# Antibody Fv variants against a ParE-like toxin domain-containing protein

The target is a ParE-like toxin domain-containing protein.

Target sequence: MIPAKVQRKAKAILHLYAQKEVQPRKLAGGLGLALEVGYRWRLLSRDKGATWDLVSHERYNKLTRGKKPRTMR

Starting Fv, numbered sequentially along each chain: VH: QVQLVQSGAEVKKPGASVKVSCKASGYTFTAYFINWVRQAPGQGLEWMGWIFPAYGIADYAQKVQGRVTMTADTSTSTAYMDLRSLRSDDTAVYYCARARYSRGSYRMDVWGQGTTVTVSS VL: DIVMTQTPLSLSVTPGQPASISCKSSQSVVFDDTRNLLYWYLQKPGQPPQLLIYEASNRFSGVPDRFSGSGSGTDFTLKISRVEAEDVGIYYCMQQQQEPWTFGQGTKVEIK

In silico complex, binder last:
Amino acid sequence: MIPAKVQRKAKAILHLYAQKEVQPRKLAGGLGLALEVGYRWRLLSRDKGATWDLVSHERYNKLTRGKKPRTMR
Amino acid sequence: QVQLVQSGAEVKKPGASVKVSCKASGYTFTAYFINWVRQAPGQGLEWMGWIFPAYGIADYAQKVQGRVTMTADTSTSTAYMDLRSLRSDDTAVYYCARARYSRGSYRMDVWGQGTTVTVSS
Amino acid sequence: DIVMTQTPLSLSVTPGQPASISCKSSQSVVFDDTRNLLYWYLQKPGQPPQLLIYEASNRFSGVPDRFSGSGSGTDFTLKISRVEAEDVGIYYCMQQQQEPWTFGQGTKVEIK
């Protein structure tokens, strides 16, 4: 359940990414790309920026600790 | 040269509304957030919210939620702040400020000159 | 809300002498590993605020190197190594760790 304010902010940040106004973090081990959405939320892409998942910072930490298969895209 | 130019001073009665404009020039309007910050006489600064003009989406500080609407017109590079149901404690200078977003940080680097709104009976 | 507390609220400085302003937040303003979402603004008389320091310690473009920011977590300091007449005004710290973004109450700096 993602707060509406976070979804609006994420949409703004994705627009800036599409316009090349912000650059995502490149994750270690080829796990993908990340964009910050405030302190507690992240946008995660595993397909080189084609699609983005809005996830909690807690879930992001779990997905990036190497406990999940590496995504090659 | 980057500029934000705001509309002129307003005198209003309690219960009225005010709409302050903020015209941007010298930069790509849709690449920045616009924040609104106010300052009551002799007081500090109070953040009111932001708008992202490219999509017209905004979020407001809880204190003004329900009374404020922030909009933008990308064809004129102008942002607006409409504050309704005015009270005497809404008397303040209202500033717009553009913000460059990077990695969770908003640098409010260019501010408008301010618009004085006086609410008195 | 995160409360930002500045000390002192007023400061009278002999020209050429240093000045130091403290800003304490009621909650940590650390973002990610090491970045602090803490900002310093100067509002000169009759002017809008202007950005001096972003993310605790980075000087904004065009800001003289006599201004420096330091600190982390909840305790932050703005220093002016040699105060000049053009530095007169009210200094505000501000946090962006959580909305609403909040400012300190301000520190007025004057020349004596």
């Amino acid at each position: 359940m993602i707060p509406a304010k976070v979804q609006r902010k994420a949409k703004a940040i994705l627009h800036l990414y599409a316009q090349k106004e912000v650059q995502p973090r490149k994750l270690a081990g080829g796990l993908g790309l990340a964009l910050e959405v405030g302190y507690r939320w992240r946008l995660l892409s595993r397909d080189k920026g084609a699609t983005w998942d809005l996830v909690s910072h807690e879930r992001y930490n779990k997905l990036t600790r190497g406990k999940k298969p590496r995504t090659m895209r | 040269q980057v500029q934000l130019v705001q509309s002129g001073a307003e005198v209003k009665k309690p219960g009225a509304s005010v709409k302050v404009s903020c015209k941007a020039s010298g930069y790509t309007f849709t690449a920045y957030f616009i924040n609104w910050v106010r300052q009551a006489p002799g007081q500090g600064l109070e953040w009111m919210g932001w708008i992202f003009p490219a999509y017209g989406i905004a979020d407001y500080a809880q204190k003004v939620q329900g009374r404020v609407t922030m909009t933008a017109d990308t064809s004129t590079s102008t942002a607006y702040m409409d504050l309704r149901s005015l009270r005497s404690d809404d008397t303040a200078v209202y500033y717009c400020a553009r913000a460059r977003y990077s990695r969770g940080s908003y640098r409010m680097d260019v501010w408008g000159q301010g618009t004085t709104v006086t609410v008195s009976s | 809300d995160i409360v930002m507390t500045q000390t002192p609220l007023s400061l009278s400085v002999t020209p050429g002498q240093p000045a130091s302003i403290s800003c304490k937040s009621s909650q940590s303003v650390v973002f990610d590993d090491t970045r602090n979402l803490l900002y310093w603004y100067l509002q000169k008389p009759g002017q809008p605020p202007q950005l001096l320091i972003y993310e605790a310690s980075n000087r904004f473009s065009g800001v003289p190197d006599r201004f420096s920011g330091s600190g982390s977590g909840t305790d932050f300091t703005l220093k002016i190594s040699r105060v000049e007449a053009e530095d007169v005004g009210i200094y505000y710290c501000m946090q962006q760790q959580q909305e609403p973004w909040t400012f300190g109450q301000g520190t007025k700096v004057e020349i004596k």

All structures and outcomes here are computed predictions, not measurements.

## CDR-H2 and the surrounding loops

The first variant combines heavy A58T with light Q97I. In the starting design, heavy Ala58 hydrogen-bonds through its backbone to target Arg8, and light Gln97 rests against target Tyr39. The variant's predicted affinity stays about level with that of the start, which remains the incumbent. Light Ile97 keeps the Tyr39 contact, while heavy Thr58 only grazes Arg8. Heavy Asp59 moves its salt bridge from target Arg8 to Lys5, possibly an even exchange.

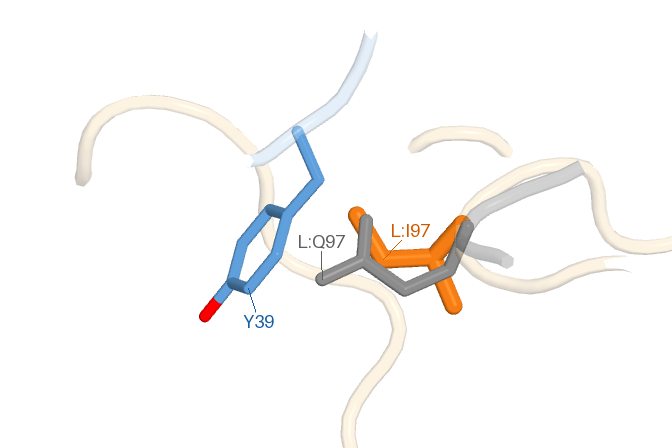
Light Q97I beside target Tyr39, with the old side chain in gray, the new one in orange and the target in blue. Throughout, dashed lines are the polar contacts of just the one model drawn; the text counts only contacts that most of the models share.

Heavy D59E and Y101W come next. Heavy Asp59 lies against target Lys5 and pairs with Arg8, while heavy Tyr101 contacts target Ile13, Leu16 and Val22 and hydrogen-bonds to the Glu36 backbone. The computed outcome for engagement of the target is essentially no change. Heavy Glu59 preserves both charge and contacts. Heavy Trp101 additionally reaches target Leu35 but gives up the hydrogen bond, so extra packing may offset a polar loss.

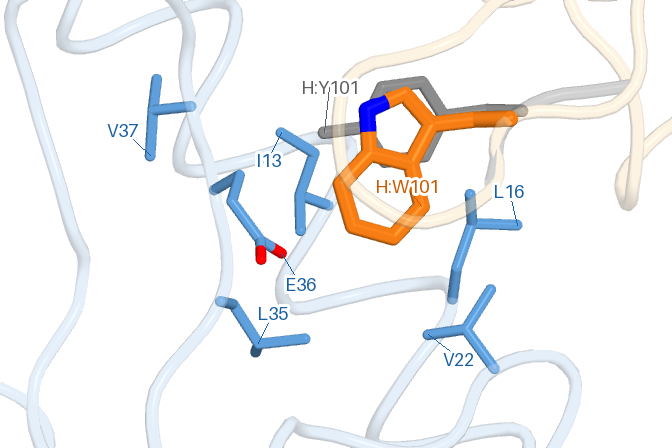
Heavy Y101W among target Ile13, Leu16, Val22, Leu35 and Glu36.

Heavy A31S alters a residue touching target Glu21, and the accompanying light V30Q alters one that only brushes target Tyr39. The modelled hold on the target is tighter, and both edits pass into the incumbent. The new residues make much the same contacts as the old, so these do not explain the gain. Elsewhere, light Asp32 no longer sits close to target Glu36, which may relieve repulsion between the acids.

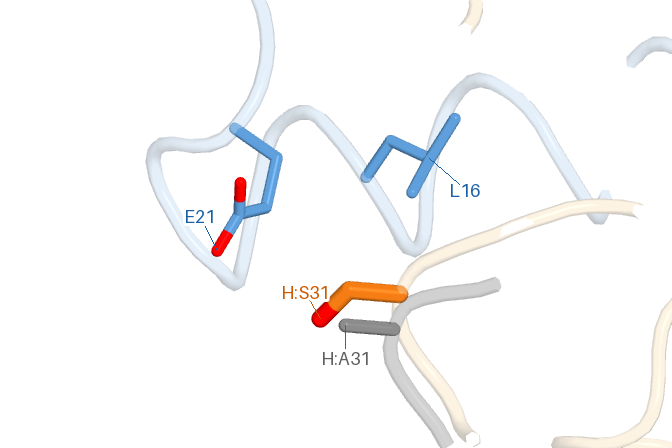
Heavy A31S with target Leu16 and Glu21.

The next variant carries heavy A54T and light E99T. In the incumbent, heavy Ala54 touches target His15, and light Glu99 forms salt bridges with target Lys5 and Lys9. Predicted affinity sinks far below the incumbent's. Heavy Thr54 still meets His15, but light Thr99 has no lasting contact with the target. Removing an acid from beside the lysines is the likelier cause, although neither edit is tested alone.

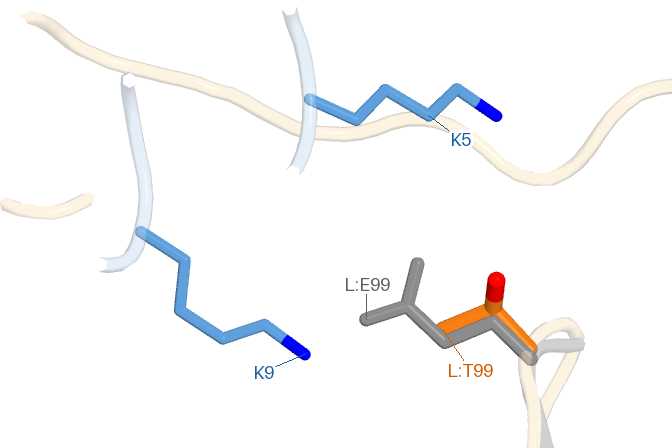
Light E99T with target Lys5 and Lys9.

Heavy I57Y and D59Q both change partners of target Arg8: the isoleucine lies against it, and the aspartate pairs with its charge while touching target Lys5. The predicted outcome for engagement is a large loss. The Fv shifts position, and neither new residue keeps a steady contact. Heavy Tyr101 also leaves target Leu16, and heavy Arg103 leaves target Arg25 and Glu36. Added bulk, lost charge or both may unseat CDR-H2.

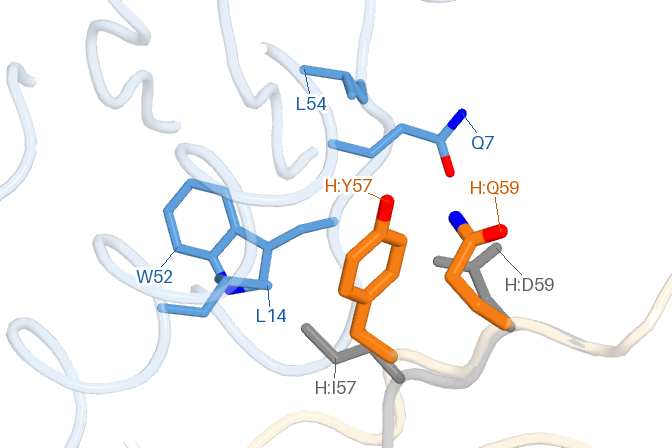
Heavy I57Y and D59Q with target Gln7, Leu14, Trp52 and Leu54, the old binder superimposed on the new pose.

## Around target Lys9, His15 and Tyr39

Heavy Y55R and Y106D each replace a tyrosine. Heavy Tyr55 lies against target Lys11 and His15 and hydrogen-bonds to the latter, whereas heavy Tyr106 scarcely reaches target Lys9. The computed hold is tighter, and this variant becomes the incumbent. Heavy Asp106 forms a salt bridge with Lys9, while heavy Arg55 retains only the packing against His15. Heavy Phe33 and Tyr101 now also meet Lys9, though Tyr101 leaves target Leu16 and Val22, and heavy Ser31 gains a hydrogen bond to target Glu21. The new charge pair is a plausible source of the gain, but the edits' contributions cannot be separated.

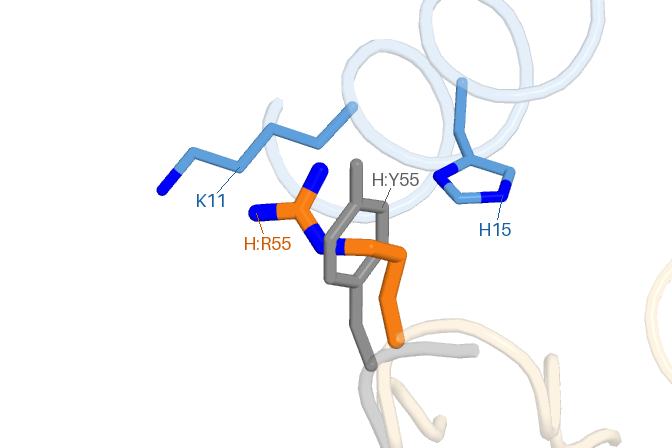
Heavy Y55R with target Lys11 and His15.

Light N36H and Q97R follow. Light Asn36 has no persistent target contact, and light Gln97 sits against target Tyr39. The variant's expected affinity stays about level with the incumbent's, so neither edit is kept. Light His36 likewise finds no partner, and light Arg97 maintains the Tyr39 contact. Heavy Arg100 loses its salt bridge to target Glu21 without evident cost.

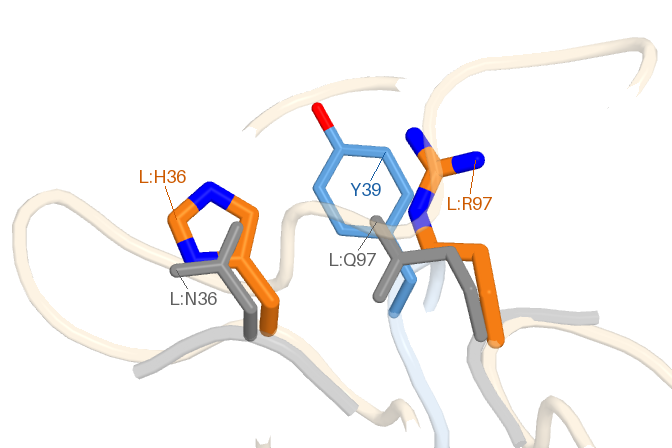
Light Q97R and N36H, shown with target Tyr39.

Light Q97R is then paired with light V29L, again changing the neighbour of target Tyr39 along with a residue that lacks a steady contact. Predicted engagement is essentially unchanged, and the incumbent stands. Light Leu29 gains no contact, and light Arg97 again lies against Tyr39. Glutamine, isoleucine and arginine all seem to offer enough side-chain surface for this contact, whatever their charge.

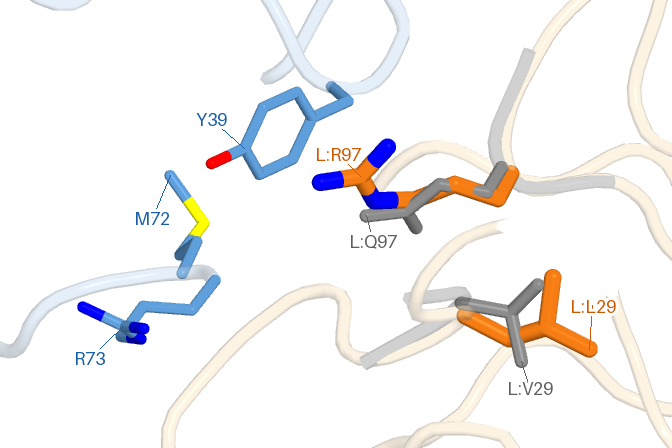
Light Q97R and V29L with target Tyr39, Met72 and Arg73.

## The target helix and the Glu36 to Tyr39 segment

Heavy S31A restores the starting alanine and comes with heavy D59Y. Heavy Ser31 hydrogen-bonds to target Glu21, and heavy Asp59 touches target Lys5 and pairs with Arg8. The modelled hold is looser. Heavy Ala31 and Tyr59 still touch Glu21 and Lys5, respectively, but the hydrogen bond and salt bridge are gone. Packing alone appears not to replace these polar interactions, though either loss could dominate.

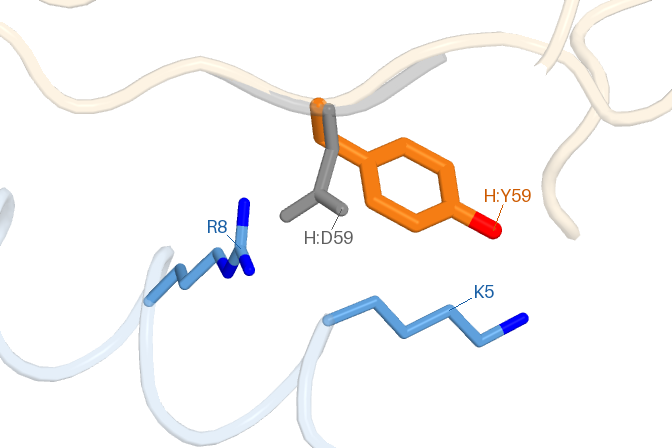
Heavy D59Y with target Lys5 and Arg8.

Light F31Y and Q97N act on a shared patch, where light Phe31 covers target Glu36, Gly38 and Tyr39 and light Gln97 also meets Tyr39. Predicted affinity falls below the incumbent's. Light Tyr31 keeps Glu36 and Gly38 but loses Tyr39, which the shorter light Asn97 hardly reaches. Heavy Arg103 also comes away from target Arg25. Poorer coverage of the Tyr39 ring may account for the decline.

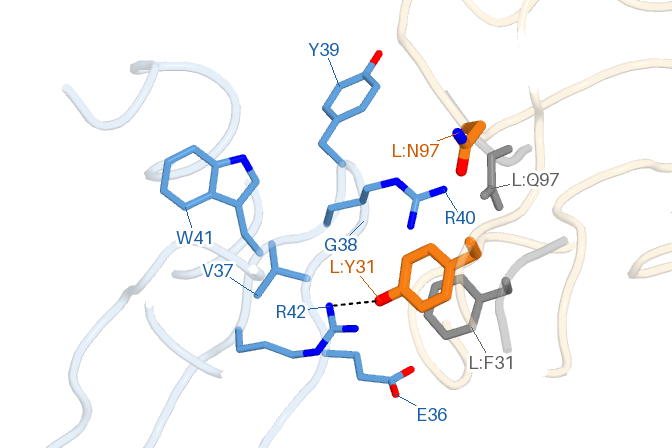
Light F31Y and Q97N beside the target segment from Glu36 to Arg42.

The next edits are heavy F52H and A58I. Heavy Phe52 sits on target Ala12, His15 and Leu16, and the backbone of heavy Ala58 hydrogen-bonds to target Arg8. The computed outcome for engagement is a large loss. The Fv cannot be placed reliably, so its new contacts are unknown. A smaller, more polar histidine may suit this largely hydrophobic patch poorly, and the branched isoleucine could disturb the loop.

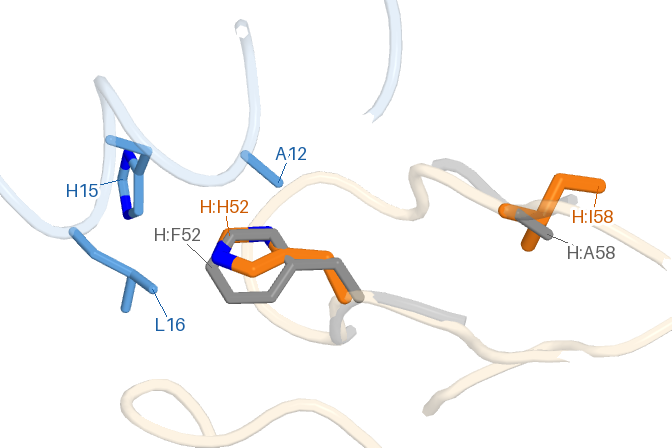
Heavy F52H and A58I with target Ala12, His15 and Leu16.

Light F31Y returns alongside heavy R103S. Light Phe31 covers target Glu36, Gly38 and Tyr39, while heavy Arg103 lies against target Arg25, a like charge. The predicted hold is looser. Light Tyr31 keeps its packing this time and adds hydrogen bonds to Glu36 and the Gly38 backbone, while heavy Ser103 merely grazes Glu36. The arginine's packing may be worth more than its repulsion costs. However, both variants containing light Tyr31 fare worse, so the tyrosine may also contribute.

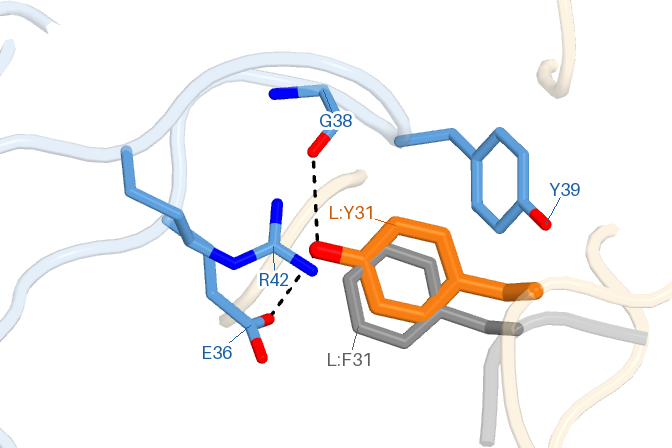
Light F31Y with target Glu36, Gly38, Tyr39 and Arg42.

## CDR-H1 and CDR-H2 against the target helix

Heavy F33K is combined with light Q30R. Heavy Phe33 rests on target Lys9 and Ala12, and light Gln30 makes only glancing contact with target Tyr39. The variant's predicted affinity drops far below the incumbent's. No dependable binding geometry emerges. One possible reason is that lysine removes an aromatic surface and puts positive charge beside target Lys9, although the light-chain edit cannot be excluded.

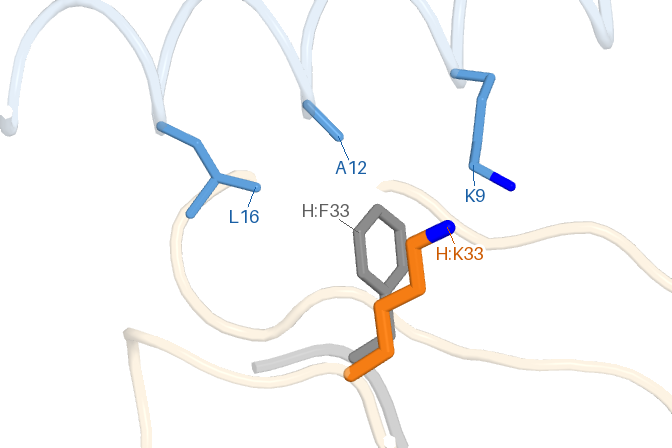
Heavy F33K with target Lys9, Ala12 and Leu16, the variant superimposed on the earlier design's pose.

Heavy F52D and D59R replace, respectively, the ring on target Ala12, His15 and Leu16 and the acid beside target Lys5 and Arg8. The modelled outcome for engagement is a large loss. The predicted complex is too uncertain for contacts to be assigned. Either edit could be responsible, since one would bring a carboxylate onto nonpolar residues and the other would set an arginine among basic ones.

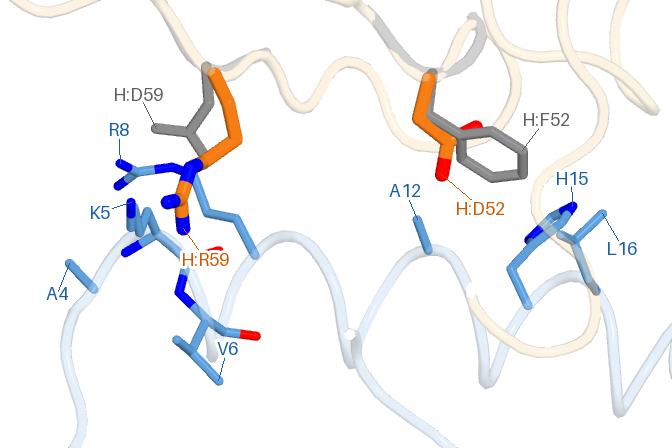
Heavy F52D and D59R with target Lys5, Arg8, Ala12, His15 and Leu16, the variant superimposed on the earlier design's pose.

Heavy F33W and D59E enlarge the ring on target Lys9 and Ala12 and lengthen the acid beside target Lys5 and Arg8. The computed hold is much looser. Heavy Glu59 keeps the aspartate's contacts, and heavy Trp33 extends to target Ile13 and Leu16, while heavy Tyr101 trades target Lys9 for Val22. These contacts do not readily explain so large a loss. Heavy D59E appeared earlier in a level variant, which suggests crowding by the tryptophan, but that variant had a different background and partner edit.

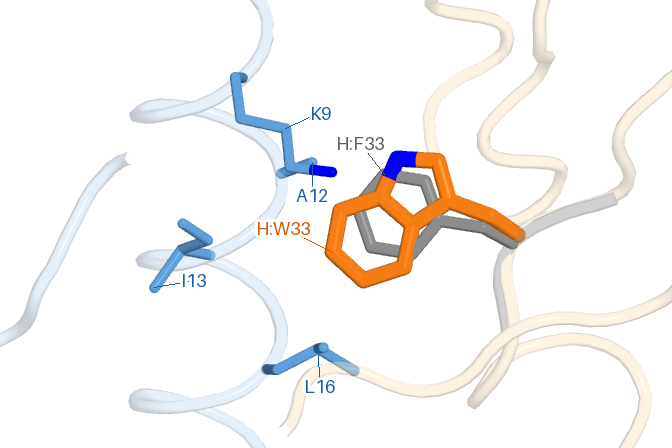
Heavy F33W with target Lys9, Ala12, Ile13 and Leu16.

## The interface as a whole

The best design overall carries heavy A31S, Y55R and Y106D together with light V30Q. It is predicted to engage the target far better than the start, and its interface is modelled with confidence.

Final Fv: VH: QVQLVQSGAEVKKPGASVKVSCKASGYTFTSYFINWVRQAPGQGLEWMGWIFPARGIADYAQKVQGRVTMTADTSTSTAYMDLRSLRSDDTAVYYCARARYSRGSDRMDVWGQGTTVTVSS VL: DIVMTQTPLSLSVTPGQPASISCKSSQSVQFDDTRNLLYWYLQKPGQPPQLLIYEASNRFSGVPDRFSGSGSGTDFTLKISRVEAEDVGIYYCMQQQQEPWTFGQGTKVEIK

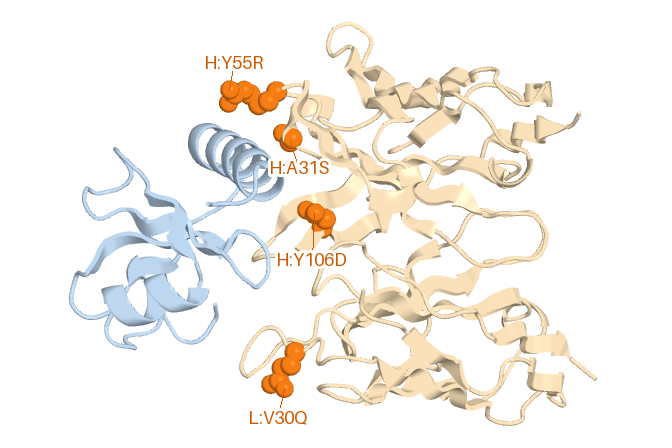
The final complex, with the target in pale blue, the binder in pale orange and the side chains that differ from the start as orange spheres.

The predictions favor acidic side chains facing the basic end of the target helix, at Lys5, Arg8 and Lys9. Heavy Asp59 and Asp106 supply the salt bridges in the final model. Light Glu99 also seems worth retaining, although its own bridges do not persist there. Along the helix, the predictions favor phenylalanine at heavy 33 and 52, together covering target Lys9, Ala12, His15 and Leu16, with heavy Trp50 and Tyr101 adding aromatic packing.

Beyond the helix, the favored arrangement has a small hydrogen-bond donor at heavy 31 for target Glu21, arginine at heavy 103, and phenylalanine at light 31 over target Glu36, Gly38 and Tyr39. Light 97 appears permissive as long as its side chain reaches Tyr39.

The predictions disfavor neutral or basic replacements for the acids, polar or charged residues at heavy 33 and 52, extra bulk at heavy 33 or 57, and tyrosine at light 31. Because every variant carries paired edits, these preferences for individual positions remain inferences.